# Shaping a minibinder against a cytochrome c domain

One histidine gave this site its signature: the one that closes the CXXCH motif, through which c-type cytochromes hold their heme. The target was a cytochrome c domain-containing protein from Burkholderiaceae, and the binder was a helical minibinder of 71 residues. Every structure and every effect on binding described here was computed, not measured.

Target sequence: MKIRLNSFALAGVLLAGTMGAASGAPADATTTASANVPSFDNAQVAHGKSLYSSACAKCHGASLQGMAGPALSGPAFAPTGHSHLTIGGIYKYMSSNMPADRPGQMKDQEYADIMAFLLYSNGYRPKATKLTADMARTSSTPLVAGPGQ

Starting binder: DSYFNRLSAAQKRRLLDFMFYLYADRFGELSDDAARLYRALRAARPGNDRFDYSGRYRRVRALRREREARQ

Modelled complex:
């Protein structure tokens, strides 16, 4: 059996040990999905819940189950694994078109607080950093079920 | 029920449009009947019929309910 060490400079230049460890790391699905979720805090969840109850629940249900409007929790809204919807897409739609009786009339940060409540209600956990309207609007994170639910 | 019937035409339109927004891509993944209805509604979307949105909404919900009942 003949060993071809002619991969001498070229193949070995990749530093297989280091490159394998670094490039072999879960650099794609797991890390990207978790790291790209916008942060929100507990105060936003509480304020978003209050805003949801007064402005949204009459159409979407007190438990986000859907009534005249569609459900805002569970697999129809935030499926496991994959979604063509993004957090930014939902934020932009909601901030322009909702509530149905007073579309676009809440402040941008109020819509961000409602988004935080929706994320919390779909299994995402709050952190220390507030979700700003700009962070919500620009998020390309797929809207999927959060890890805690 | 009378709850849906008490909504204004503008409110019904916004809820129907939100339904289309949420389910457009997932209708193809969730149900063949929903995907056919979505494509038919999209193809017939002239933007000139403000008052018939509730018919579309009820039809989509009815088809989804019938499919779930057969499972």
């Amino acid at each position: 059996m003949k060993i071809r060490l002619n991969s001498f400079a070229l193949a070995g230049v990749l530093l297989a040990g280091t490159m394998g460890a670094a490039s072999g790391a879960p650099a794609d699905a797991t890390t990207t999905a978790s790291a790209n979720v916008p942060s929100f805090d507990n105060a936003q969840v509480a304020h978003g819940k209050s805003l949801y109850s007064s402005a949204c629940a009459k159409c979407h249900g007190a438990s986000l189950q859907g009534m005249a409007g569609p459900a805002l929790s569970g697999p129809a809204f935030a499926p496991t694994g994959h979604s063509h919807l993004t957090i930014g897409g939902i934020y932009k739609y909601m901030s322009s078109n909702m509530p149905a009786d007073r579309p676009g009339q809440m402040k941008d940060q109020e819509y961000a607080d409602i988004m935080a409540f929706l994320l919390y209600s779909n299994g995402y956990r709050p952190k220390a950093t507030k979700l700003t309207a700009d962070m919500a609007r620009t998020s390309s994170t797929p809207l999927v079920a959060g890890p805690g639910q | 029920d009378s709850y849906f019937n008490r909504l204004s035409a503008a409110q019904k339109r916004r809820l129907l449009d939100f339904m289309f927004y949420l389910y457009a891509d997932r209708f193809g993944e969730l149900s063949d009947d929903a995907a056919r209805l979505y494509r038919a509604l999209r193809a017939a979307r002239p933007g000139n019929d403000r008052f018939d949105y509730s018919g579309r909404y009820r039809r989509v919900r009815a088809l989804r309910r019938e499919r779930e009942a057969r499972q």

Each step made one or two replacements in the binder and was compared with the baseline, the best design up to that point. The starting design had no reliably predicted position on the target, so its residues had no contacts that could be trusted.

## The body of helix 2

The first step was F18I, which traded an aromatic ring in the binder's helix 2 for a smaller, branched side chain. The predicted effect on binding was unfavorable. The variant's placement was also uncertain, but the result suggested that being hydrophobic was not enough at this position.

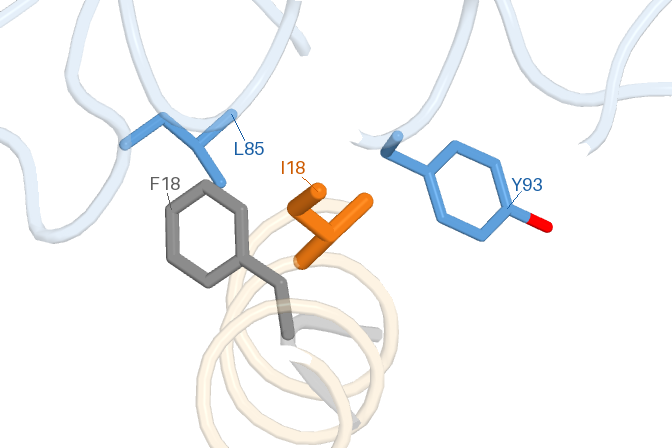
F18I near target L85 and Y93, with the old binder laid onto the new pose, the old side chain in gray, the new one in orange and target residues in blue. Here and below, any dashes link polar atoms that lie close in one sampled model; some don't hold up in repeat predictions, and the text doesn't count them.

Next, L22F+Y57S enlarged a leucine in helix 2 and removed a ring from helix 4, neither with a known partner. In prediction, this was a setback. No dependable complex emerged, and either replacement could have been responsible.

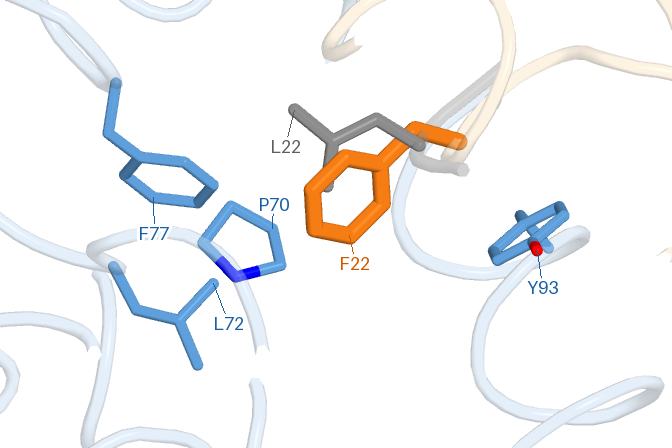
L22F with target P70, L72, F77 and Y93, the old binder laid onto the new pose.

Q11F put an aromatic ring in place of a polar glutamine early in helix 2. When it was modeled, the complex was destabilized. Bulk may have been unwelcome there, though no trustworthy contacts were available to show it.

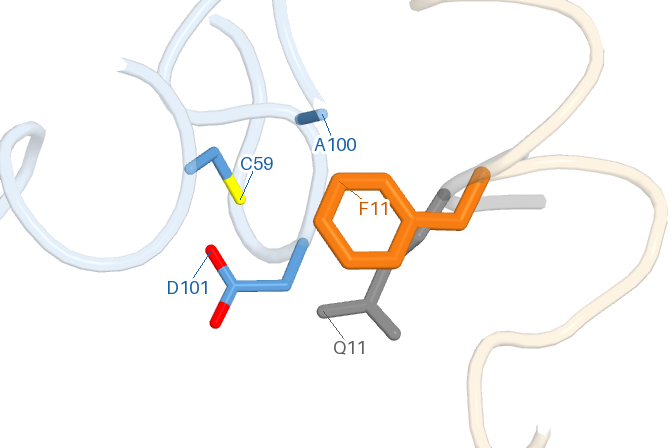
Q11F beside target C59, A100 and D101.

F18D replaced the phenylalanine with a small, negatively charged side chain. Binding was expected to be weaker than the baseline's, and the placement remained unresolved. Since isoleucine had also done worse, the ring's size or flat shape probably mattered.

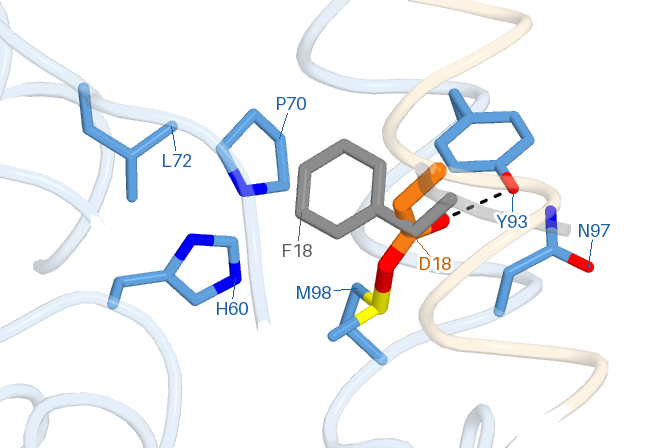
F18D among target H60, P70, L72, Y93, N97 and M98.

R14Q+D25E removed a positive charge from helix 2 and lengthened an acidic side chain near its far end. Swapped into the baseline, the pair impaired predicted binding. With no reliable contacts before or after, the two effects could not be separated.

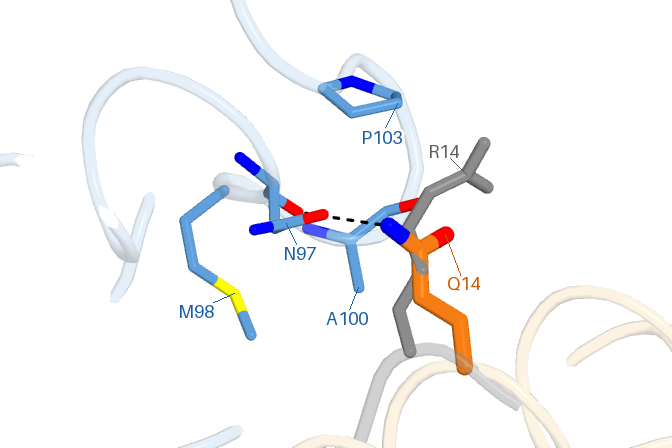
R14Q near target N97, M98, A100 and P103.

## Across helices 1, 2 and 4

R61M exchanged a charged arginine in helix 4 for a nonpolar methionine. Afterward, the predicted affinity was about the same. The binder still lacked a definite placement, and the replacement was not kept.

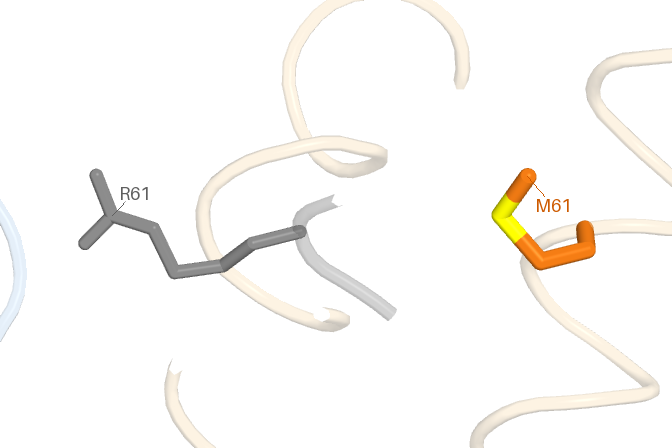
R61M with the old binder laid onto the new pose and no target residue close enough to draw.

Y21A cut a tyrosine in helix 2 back to a methyl group. Its computed effect on binding was unfavorable. Losing a broad packing surface was a plausible cause, although the model was too uncertain to confirm it.

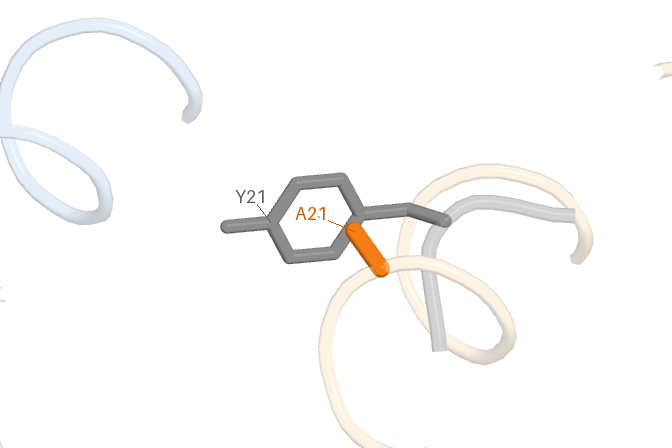
Y21A with the old binder laid onto the new pose and no target residue within drawing range.

R14I+L15D made a charged position in helix 2 hydrophobic and its hydrophobic neighbor charged. The prediction amounted to a setback. No credible contacts appeared to explain it, and neither replacement could be singled out.

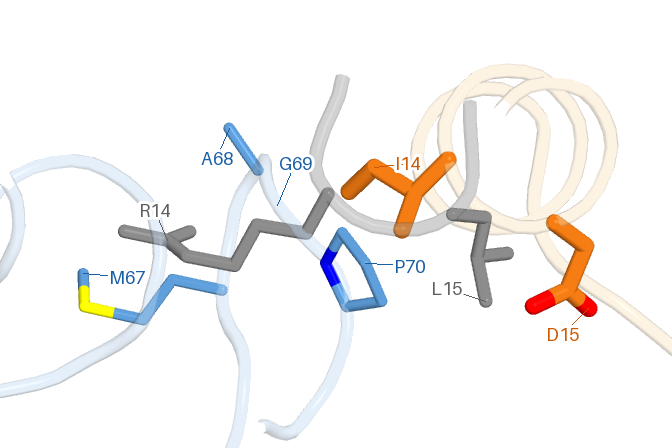
R14I+L15D near target M67, A68, G69 and P70, the old binder laid onto the new pose.

Y21F+Y57V removed the hydroxyl from one tyrosine and replaced another with valine. The modeled complex was essentially unaffected, and its geometry stayed uncertain. Set beside Y21A, this hinted that the ring at binder position 21 mattered more than its hydroxyl, though Y57V clouded the comparison.

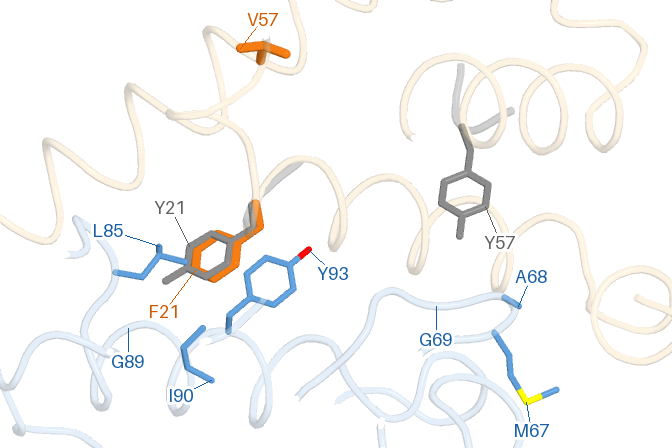
Y21F+Y57V with target M67, A68, G69, L85, G89, I90 and Y93.

R14W replaced the flexible arginine with a large, rigid ring system. This variant was expected to bind more weakly than the baseline, again without a settled placement. Every variant lacking R14 had done worse, suggesting that its reach or charge was useful, but only this one changed it alone.

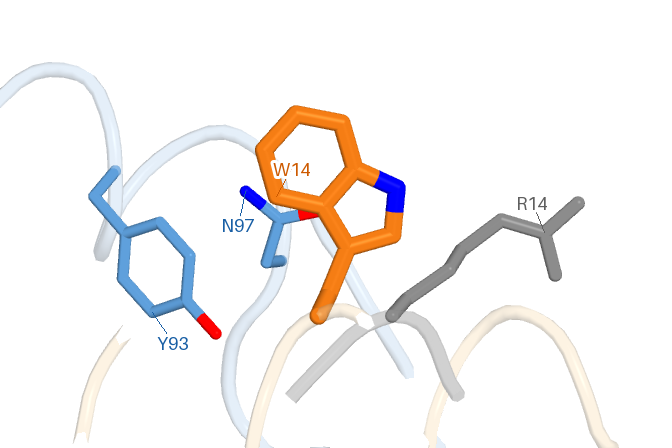
R14W near target Y93 and N97, the old binder laid onto the new pose.

Y3V shrank a tyrosine in helix 1. Introduced into the baseline, it left predicted binding about where it was. No firm contacts formed, and the starting design remained the baseline.

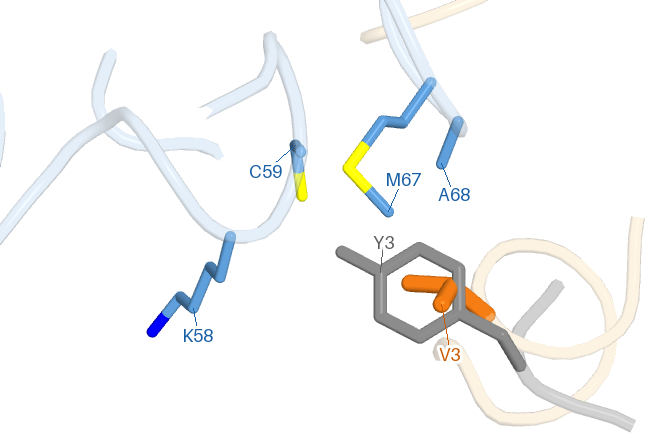
Y3V beside target K58, C59, M67 and A68.

## The two ends of helix 2

D25Q replaced the aspartate near the far end of helix 2, which had no established partner, with a longer, neutral amide. The predicted affinity was far higher, and the binder now had a well-defined place on the target. Q25 packed against target L85, and its backbone hydrogen-bonded to the backbone of H84 and L85. Pairing backbones tends to exclude water, which is costly for a nearby carboxylate, so removing the charge may have let the two chains close up. This design became the baseline.

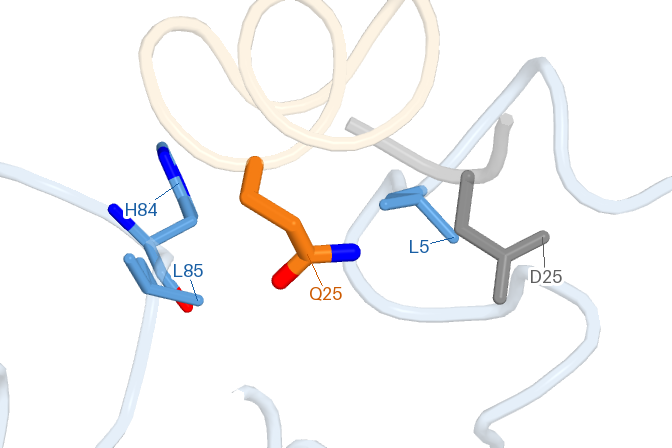
D25Q with target L5, H84 and L85, the old binder laid onto the new pose.

Q11T shortened the glutamine at the other end of the helix, which had rested against target A100 and D101. The predicted effect was favorable, and the replacement was carried forward. T11 touched the same residues, while binder L15 gained contact with target C59 and lost it with G69. A compact side chain may have let the helix sit more comfortably, consistent with the poor showing of phenylalanine here.

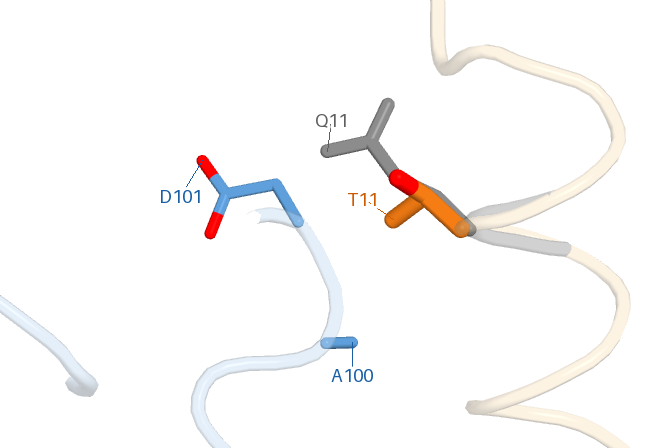
Q11T against target A100 and D101.

## Helix 1 and the adjoining helix 2

Y3A+L15V trimmed two side chains: Y3 had packed against target A68, and L15 against C59, A68 and A100. In prediction, the pair was an improvement, and both replacements entered the baseline. A3 still touched A68, whereas V15 only grazed A68 and G69. Binder L7 and Y57 now also packed against A68, and Y57 gained a hydrogen bond to the backbone of target M67. Less bulk probably let the binder settle around this loop, but neither replacement could be credited alone.

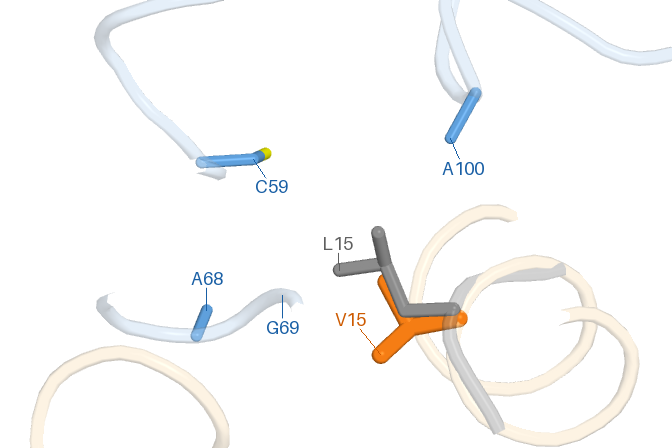
L15V with target C59, A68, G69 and A100.

Q25A+F27Y shortened the glutamine that lay along target H84 and L85 and added a hydroxyl to a phenylalanine that just brushed H84. When the pair was modeled, the complex was destabilized. A25 kept the backbone hydrogen bonds and the contact with L85, and Y27 still only skimmed H84. These contacts did not explain the loss, which could have come from either replacement.

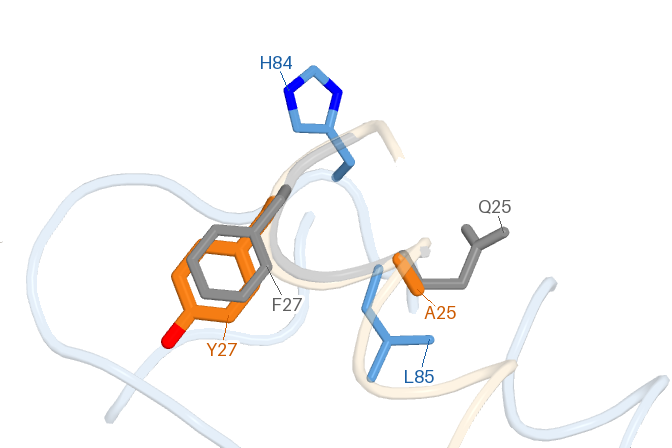
Q25A+F27Y beside target H84 and L85.

N5D added a negative charge in helix 1, where the asparagine had no consistent contact with the target. Binding was expected to be on par with the baseline's, so the replacement was dropped. D5 found no lasting partner either, which probably accounted for the tolerance. Elsewhere, binder D32 gained contact with target K2, and binder G28 lost its backbone hydrogen bond to H84.

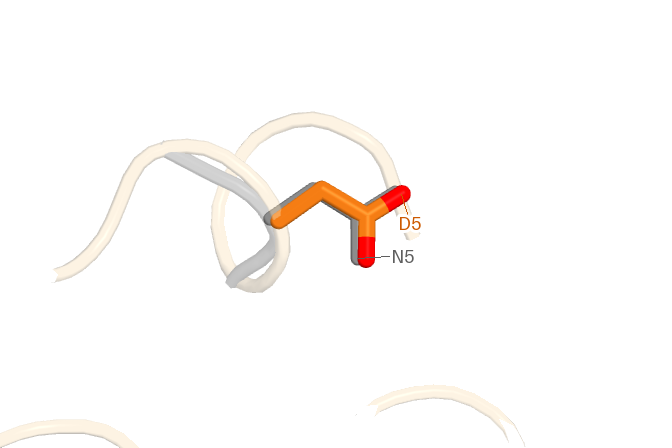
N5D with the old binder laid onto the new pose and no target residue near enough to show.

T11Q+Q25D restored two starting residues, at a threonine that touched target A100 and a glutamine that paired with H84 and L85. Swapped into the baseline, they severely impaired predicted binding, and the binder shifted. Q11 touched A100 and D101, while D25 packed against H84 without the backbone pairing. Binder F18 lost contact with target I90, and R26 and G28 lost hydrogen bonds to H82 and H84. New contacts, V15 with target G69 and R26 with the backbone of A76, did not compensate. The earlier single replacements suggested that the returning aspartate did most of the damage.

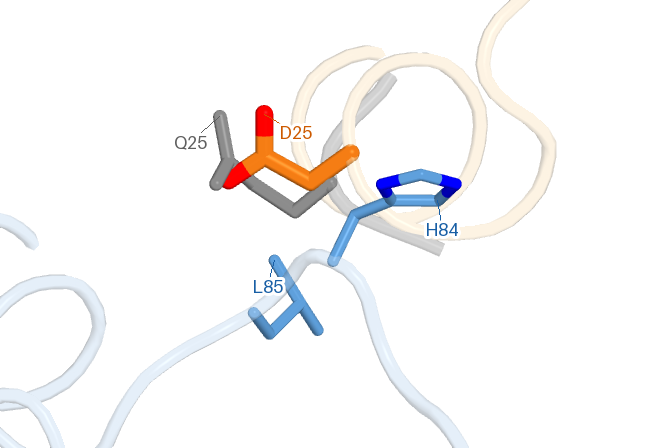
Q25D next to target H84 and L85.

## The interface as a whole

The best design carried Y3A+Q11T+L15V+D25Q. It was predicted to bind far better than the starting design, through a confidently modeled interface.

Final binder: DSAFNRLSAATKRRVLDFMFYLYAQRFGELSDDAARLYRALRAARPGNDRFDYSGRYRRVRALRREREARQ

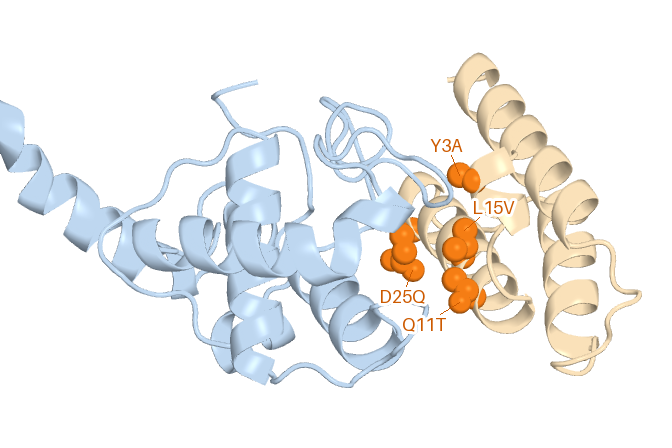
The final complex, with the target in pale blue, the binder in pale orange and the side chains that differ from the start as orange spheres.

Helix 2 carried most of this interface. Binder F18 sat among target H60 (the motif histidine), P70, L72, I90, Y93 and M98. Binder Y21 packed against L85 and Y93 and hydrogen-bonded to the backbone of G89, while M19 and L22 covered P70, with L22 also reaching F77. Around this largely hydrophobic center, binder D17 hydrogen-bonded to Y93, and R14, R26, Y57 and R64 to the target's backbone.

The predictions favored aromatic rings at binder positions 18 and 21 and arginine at 14, though those comparisons were made while the placement was uncertain. Most clearly, they favored neutral glutamine at 25, where the backbone could pair with target H84 and L85. They also favored compact threonine at 11, facing A100, and small side chains at 3 and 15 together, beside A68. They argued against bulk at 11, against stripping the ring from 18 or 21, and above all against aspartate at 25.